# Side-chain replacements in a minibinder for a Rhodanobacteraceae phosphatase-like domain

The target is a beta-lactamase hydrolase-like protein with a phosphatase-like domain, from Rhodanobacteraceae; the sequence may cover only one domain. The site consists mostly of loops, with some helical residues, and the 66-residue binder meets it with two helices.

Target sequence: MNAYLPHQCCPENRLFCGGQPDEAQLADFAAAHPGGCVINLRPASETGDWDEAAVAKRLGLAYASVPVAGPQDLTQANAAAFARALEAHRGSPMLIHCATGQRVGALLALKAAWVDGCGTADALVAGRSGGLTALEPQVLDLLSRR

Starting binder: HNLLLSIEEMEQKFIEFVDGALDALYLIRQEFPKDSEEAKLISKMHKNIDKMIKDFEKLMERLENQ

Modelled complex:
């Protein structure tokens, strides 16, 4: 299996989660997965002059942004926004990333719990399948407040 | 103490450092205008952090190939 992302995890077929790709990695994804989508969790201020949306467009990829800067942005509203982005591109290959992959795993867990109604254990499994490691204690804390 | 377990521990420490730095820079960034010298400095720090992430990944690959 080709790795299109640093720290790549594949929680299900044609769903790739990880850290920041470069242009060559995006091109590899686009060539292997025509009609694919990129979902970027990095706020625009975090990436400076890198215009990933423009790169994705040139490659024929759909592009969505769900900015999550850190733990303060791990909210029900952002879990819902993430769920809507996934639904909007259901059936398409997806490349979901932040800087290191942790925010992706965190949102997968929060979506499972807060949008899909899964229990905490199943939510953490969903998060780990997407690469959740370092942020897991903060995710668990958020899930435990209910 | 197994080398593979140590590699995972080192990687987790680096990821925590990076994510913390990115979060702190985002919060600081909100205090300054878009075209300020402070915003430009933060932008340079983001580029440096991205380079550190790539270099760390190369280092981990080389360590795993020993």
């Amino acid at each position: 299996m080709n790795a299109y992302l640093p720290h790549q995890c594949c929680p299900e077929n044609r769903l790739f989660c990880g850290g920041q790709p470069d242009e060559a990695q995006l091109a590899d994804f686009a060539a292997a997965h025509p009609g694919g989508c990129v979902i970027n969790l990095r706020p625009a201020s975090e990436t400076g002059d890198w215009d990933e949306a423009a790169v994705a467009k040139r490659l024929g990829l759909a592009y969505a942004s769900v900015p999550v800067a850190g733990p303060q942005d791990l909210t029900q509203a952002n879990a819902a926004a993430f769920a809507r982005a996934l639904e909007a591109h259901r059936g398409s290959p997806m490349l979901i990333h932040c800087a290191t992959g942790q925010r992706v795993g965190a949102l997968l867990a929060l979506k499972a719990a807060w949008v899909d109604g899964c229990g905490t254990a199943d939510a953490l499994v969903a998060g780990r399948s997407g690469g959740l490691t370092a942020l897991e204690p903060q995710v668990l804390d958020l899930l435990s407040r209910r | 103490h197994n080398l593979l377990l140590s590699i995972e521990e080192m990687e987790q420490k680096f990821i925590e450092f990076v994510d913390g730095a990115l979060d702190a820079l985002y919060l600081i960034r909100q205090e300054f205008p878009k075209d300020s010298e402070e915003a430009k400095l933060i932008s340079k720090m983001h580029k440096n952090i991205d380079k550190m992430i790539k270099d760390f990944e190369k280092l981990m690959e080389r360590l795993e190939n020993q």

All structures and binding changes here are computed, not measured. Each mutant is compared with the parent, the best design so far, and a replacement carries forward only when the mutant becomes the new parent.

## Isoleucine 15 to glutamine

The isoleucine 15 to glutamine mutant is a drop, predicted to bind far worse. Ile15, in the binder's first helix, rests against the target's Thr100 and Gln102. With glutamine, the binder cannot be placed reliably, which suggests that this spot needs nonpolar packing that an amide cannot supply.

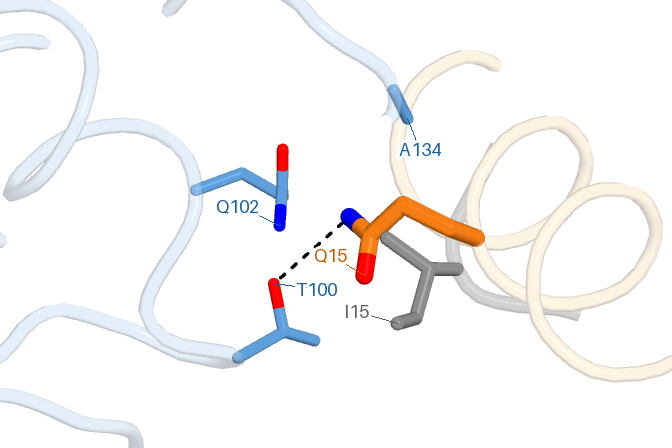
Isoleucine 15 to glutamine beside Thr100, Gln102 and Ala134, with the old side chain gray, the new one orange and the target's residues blue. Throughout, dashed lines are the polar contacts of just the one model drawn; the text follows the consensus of the predictions, so the two can differ.

## Glutamate 57 to arginine

Changing glutamate 57 to arginine makes predicted binding weaker. Both side chains reach from the second helix to the target's Pro6, and the binder's His46 even gains a hydrogen bond to the backbone of target Ser45. The contacts do not explain the loss; the reversed charge may be responsible.

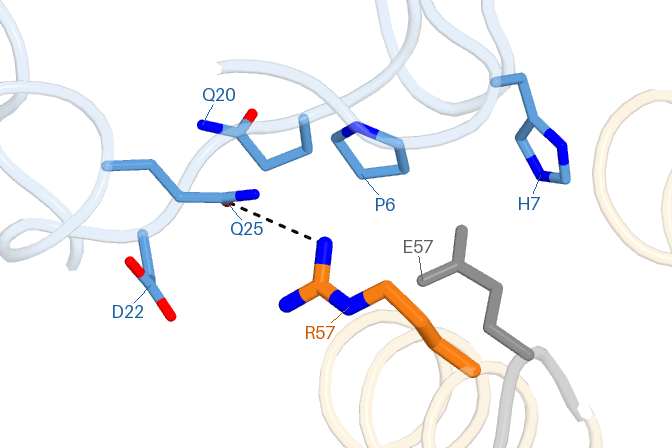
Glutamate 57 to arginine, with target Pro6, His7, Gln20, Asp22 and Gln25.

## Glutamate 16 to serine

The modelled grip of the glutamate 16 to serine mutant tightens, and it becomes the parent. Old and new residues, in the first helix, only graze the target's Ala134, so the contacts give no reason for the gain. Shedding a long, charged side chain at the rim may help.

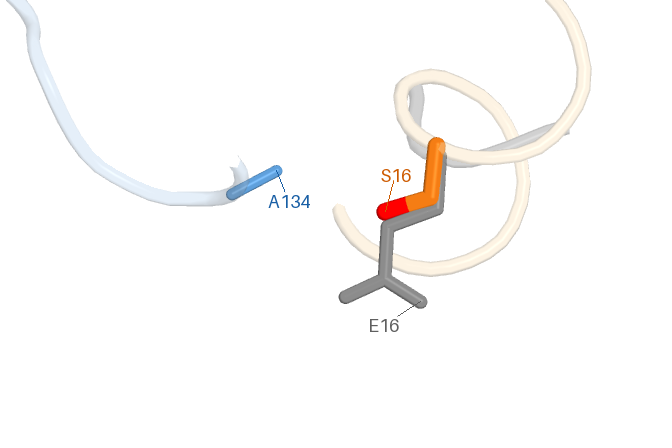
Glutamate 16 to serine, with target Ala134.

## Aspartate 23 to phenylalanine

If aspartate 23 becomes phenylalanine, the binder is expected to bind better, so this mutant is the new parent. Asp23, in the first helix, touches the target's Gly70 and hydrogen-bonds to Gln72. Phenylalanine gives up that bond but lies along Ala69, Gly70, Pro71 and Gln72. The small residues and proline ring of this loop probably offer a good surface for a flat aromatic group.

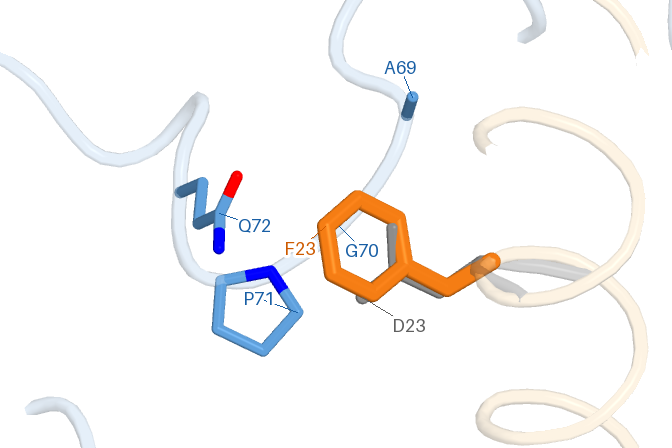
Aspartate 23 to phenylalanine, with target Ala69, Gly70, Pro71 and Gln72.

## Aspartate 19 to glutamine

The computed interaction of the aspartate 19 to glutamine mutant loses strength against the parent. Asp19, in the first helix, sits against the target's Thr100 and hydrogen-bonds to it. The longer, neutral glutamine meets Gln102 and Leu135 instead.

Other contacts shift too. The binder's Ile15, Val18 and Phe23 gain contact with target His7, Thr100 and Arg103, respectively, while Phe23 leaves Gln72, Tyr26 leaves Pro43, and Lys47 loses its salt bridge to Asp49. Aspartate may help seat the whole binder.

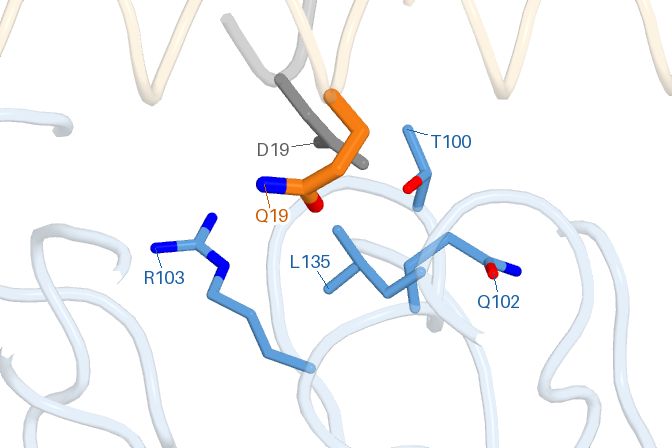
Aspartate 19 to glutamine, with target Thr100, Gln102, Arg103 and Leu135.

## Phenylalanine 23 to glycine

The phenylalanine 23 to glycine mutant is predicted to bind far worse and is dropped. Where the ring covers the target loop from Ala69 to Gln72, glycine only brushes Ala69. The lost surface is the likely cause, and glycine's flexibility may also weaken the helix.

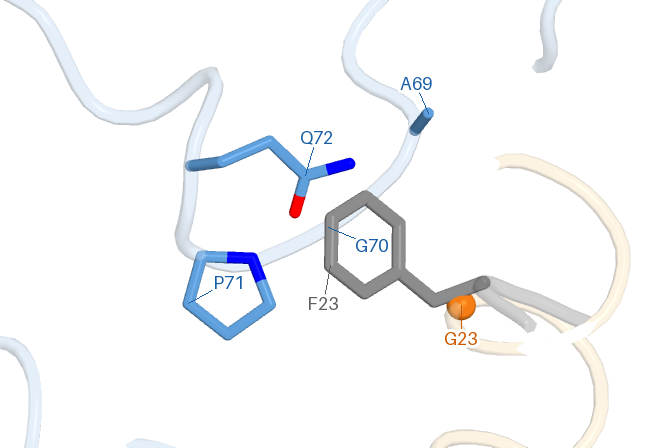
Phenylalanine 23 to glycine, with the target loop from Ala69 to Gln72.

## Phenylalanine 23 to tyrosine

Changing phenylalanine 23 to tyrosine makes little difference to predicted binding, and Phe23 stays. Tyrosine covers the same loop and adds a hydrogen bond to the target's Gln72. The ring appears to be what counts, perhaps because the new bond merely replaces bonds to water.

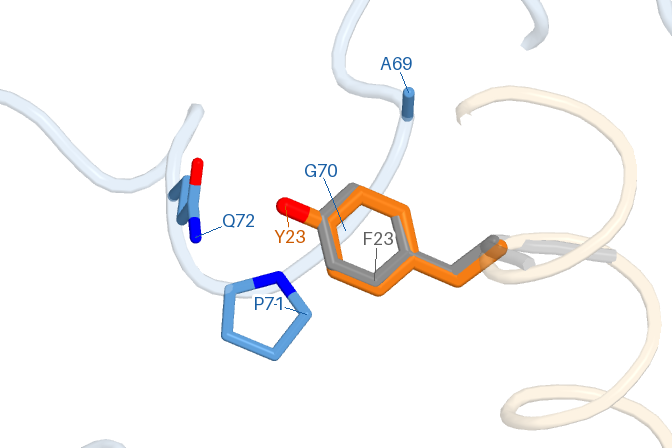
Phenylalanine 23 to tyrosine, with target Ala69, Gly70, Pro71 and Gln72.

## Leucine 22 to lysine

The modelled grip of the leucine 22 to lysine mutant loosens sharply. Leu22, in the first helix, leans on the target's Glu46. Lysine might seem a natural partner for that acid, yet no dependable bound arrangement emerges. The position probably needs hydrophobic bulk, and the nearby target Arg42 and Arg103 could repel a positive charge.

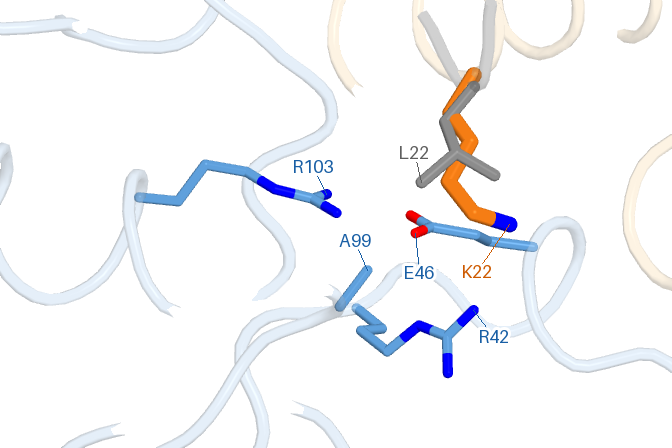
Leucine 22 to lysine, with target Arg42, Glu46, Ala99 and Arg103.

## Aspartate 19 to asparagine

If aspartate 19 becomes asparagine, the binder is expected to bind worse. Asparagine keeps the hydrogen bond to the target's Thr100 but no longer nestles against it. Since the two side chains are almost the same size, the negative charge seems to matter, possibly because target Arg103 is nearby.

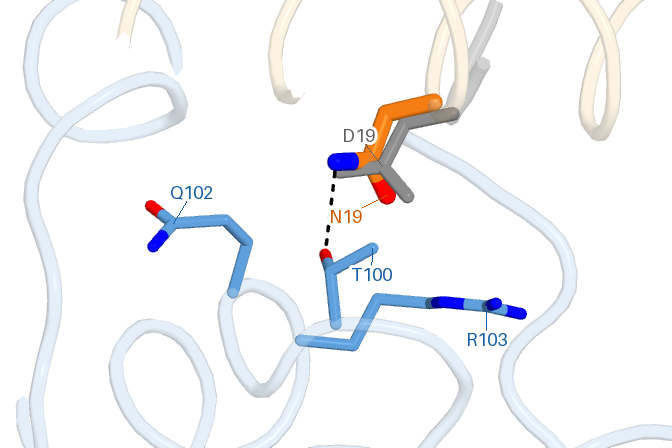
Aspartate 19 to asparagine, with target Thr100, Gln102 and Arg103.

## Isoleucine 53 to methionine

The computed interaction of the isoleucine 53 to methionine mutant keeps about the strength of the parent, which stays unchanged. Ile53, in the second helix, only skims the target's Ala99 and Thr100, whereas methionine settles against Ala99. The binder's Ile15 and Val18 gain contact with target His7 and Thr100, and its Lys54 forms a salt bridge with target Asp22. However, Phe23 leaves target Ala69 and Tyr26 leaves Pro43, so gains and losses may cancel.

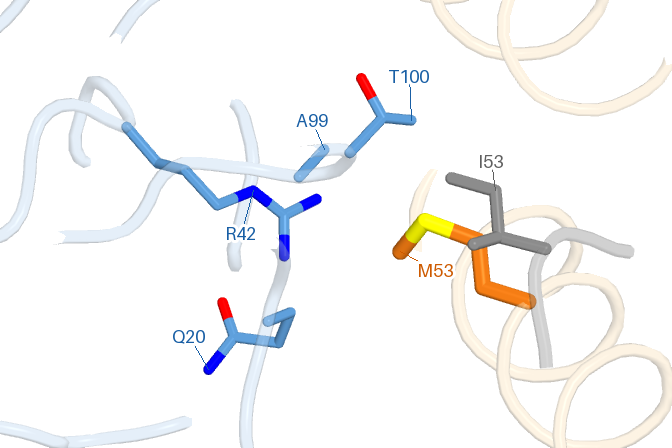
Isoleucine 53 to methionine, with target Gln20, Arg42, Ala99 and Thr100.

## Lysine 47 to glutamine

The lysine 47 to glutamine mutant shows no real gain or loss in predicted binding, and Lys47 stays. The lysine, in the second helix, forms a salt bridge with the target's Asp49, while glutamine makes only glancing contact with Gly48 and Asp49. The bridge seems dispensable, as is common for charge pairs exposed to water.

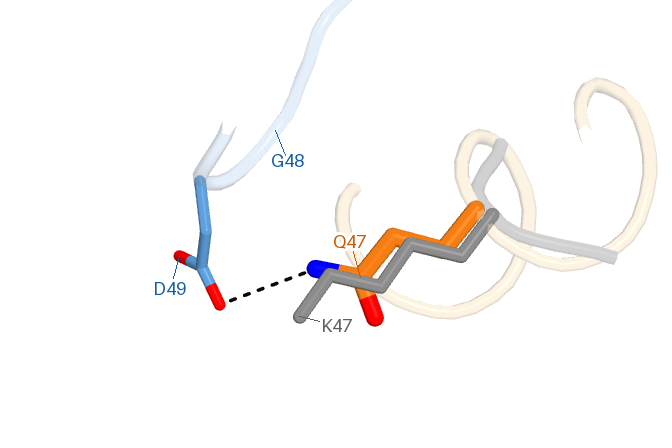
Lysine 47 to glutamine, with target Gly48 and Asp49.

## Glutamate 57 to alanine

Changing glutamate 57 to alanine makes predicted binding much weaker. Glutamate reaches the target's Pro6, but alanine holds no lasting contact, and a new contact between binder Val18 and target Thr100 does not compensate. Reach probably matters here, although the arginine mutant suggests that length alone is not enough.

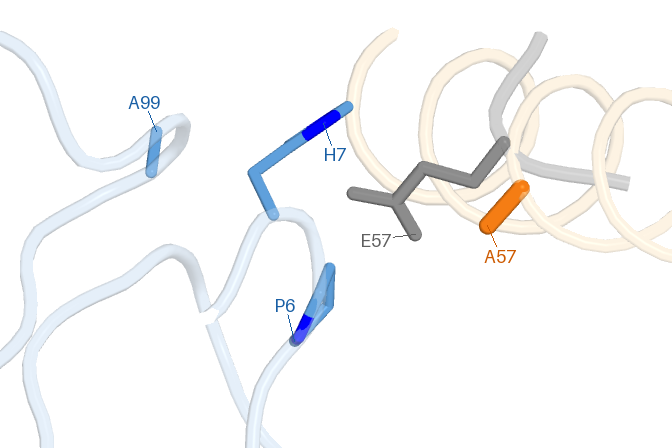
Glutamate 57 to alanine, with target Pro6, His7 and Ala99.

## Glutamate 57 to leucine

The modelled grip of the glutamate 57 to leucine mutant loosens. Leucine keeps the contact with the target's Pro6 and adds one with His7, so the loss is not explained by packing. Together with arginine and alanine, it points to a need for the carboxylate.

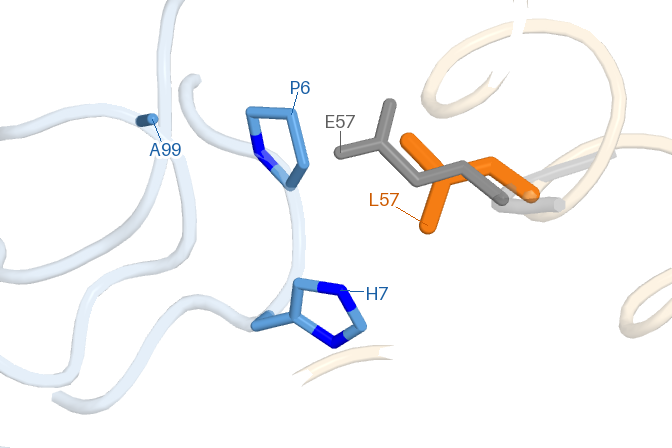
Glutamate 57 to leucine, with target Pro6, His7 and Ala99.

## Aspartate 50 to glutamine

If aspartate 50 becomes glutamine, the binder is expected to bind far worse. Asp50, in the second helix, forms a salt bridge with the target's Arg42. Glutamine reduces this to a hydrogen bond and touches target Gln20, while the binder's Asp19 loses its packing against Thr100. Unlike the bridge from Lys47, this charge pair appears to be an anchor, though the extra length may also hurt.

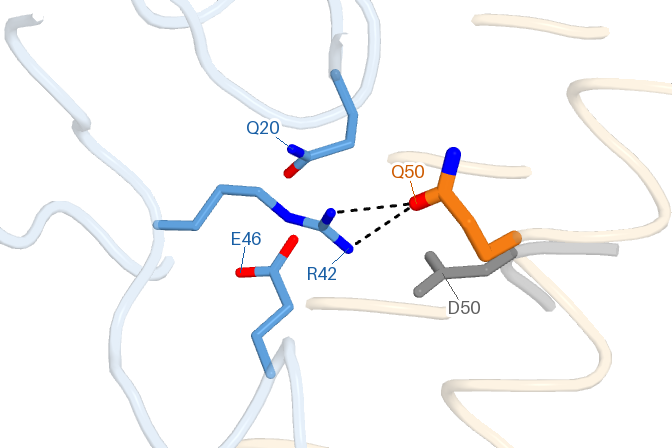
Aspartate 50 to glutamine, with target Gln20, Arg42 and Glu46.

## Glutamate 57 to arginine, with Ser16 and Phe23

The computed interaction of the glutamate 57 to arginine mutant loses a great deal of strength against the current parent. Arginine again retains the contact with the target's Pro6. With that contact unchanged, the exchange of negative for positive charge remains the likeliest cause.

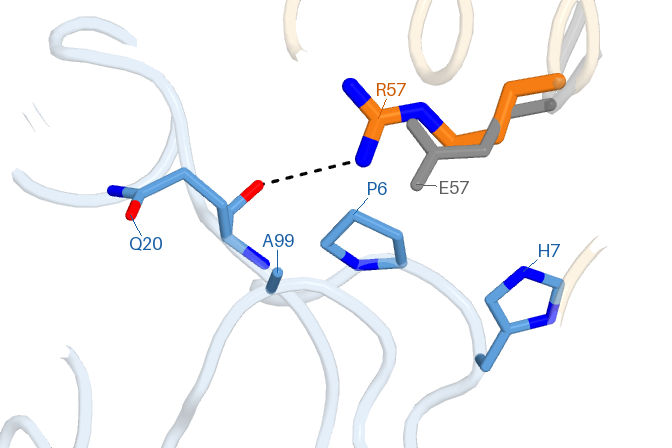
Glutamate 57 to arginine, with target Pro6, His7, Gln20 and Ala99.

## Histidine 46 to asparagine

The histidine 46 to asparagine mutant is a keeper, predicted to bind better, and becomes the parent. His46, in the binder's second helix, lies against the target's Glu46. Asparagine preserves that contact and adds a hydrogen bond to the backbone of target Ser45. Its compact amide probably fits this helical patch more easily than the histidine ring.

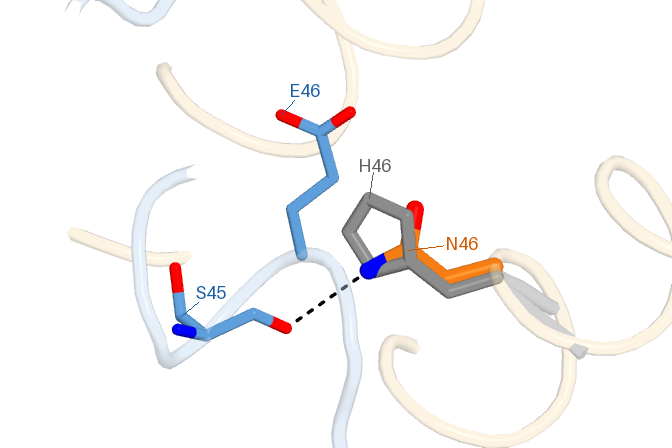
Histidine 46 to asparagine, with target Ser45 and Glu46.

## Aspartate 19 to glutamine, with Ser16, Phe23 and Asn46

Changing aspartate 19 to glutamine in this parent makes predicted binding much weaker. Glutamine keeps the hydrogen bond to the target's Thr100 this time, but its packing again moves to Gln102 and Leu135. As with asparagine, the bond alone seems unable to substitute for a short, charged side chain held against Thr100.

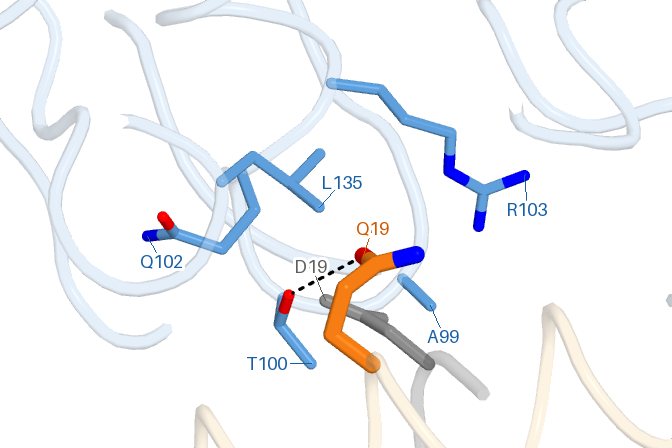
Aspartate 19 to glutamine, with target Ala99, Thr100, Gln102, Arg103 and Leu135.

## The resulting design

The best design carries glutamate 16 to serine, aspartate 23 to phenylalanine and histidine 46 to asparagine. It is predicted to bind far better than the starting binder, with a confidently modelled interface.

Final binder: HNLLLSIEEMEQKFISFVDGALFALYLIRQEFPKDSEEAKLISKMNKNIDKMIKDFEKLMERLENQ

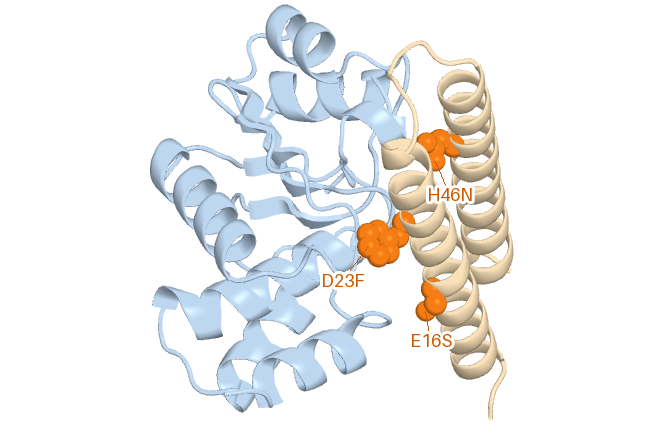
The final complex, with the target pale blue, the binder pale orange and the side chains that differ from the start as orange spheres.

## What this target wants from a binder

On the binder's first helix, the predictions favor hydrophobic side chains: Ile15 against target Thr100 and Gln102, Leu22 against Glu46, and phenylalanine or tyrosine at 23 over the loop from Ala69 to Gln72. Serine is preferred to glutamate at the rim position 16, and on the second helix Asn46 supplies a small amide for the backbone of target Ser45.

They also favor acids at binder positions 19, 50 and 57. Asp19 hydrogen-bonds to target Thr100, Asp50 pairs with Arg42, and Glu57 lies against Pro6 and His7, hydrogen-bonding to the latter in the final model.

Binder positions 47 and 53 tolerate the replacements tried. The binder's Glu11, Tyr26 and Lys54 contact target His7, Pro43 and Ala69, and the Gln20 backbone, respectively, but their importance is untested.

The predictions argue against glutamine at 15, lysine at 22, glycine at 23, and neutralizing any of those three acids or reversing the charge at 57, even when the replacement makes new contacts.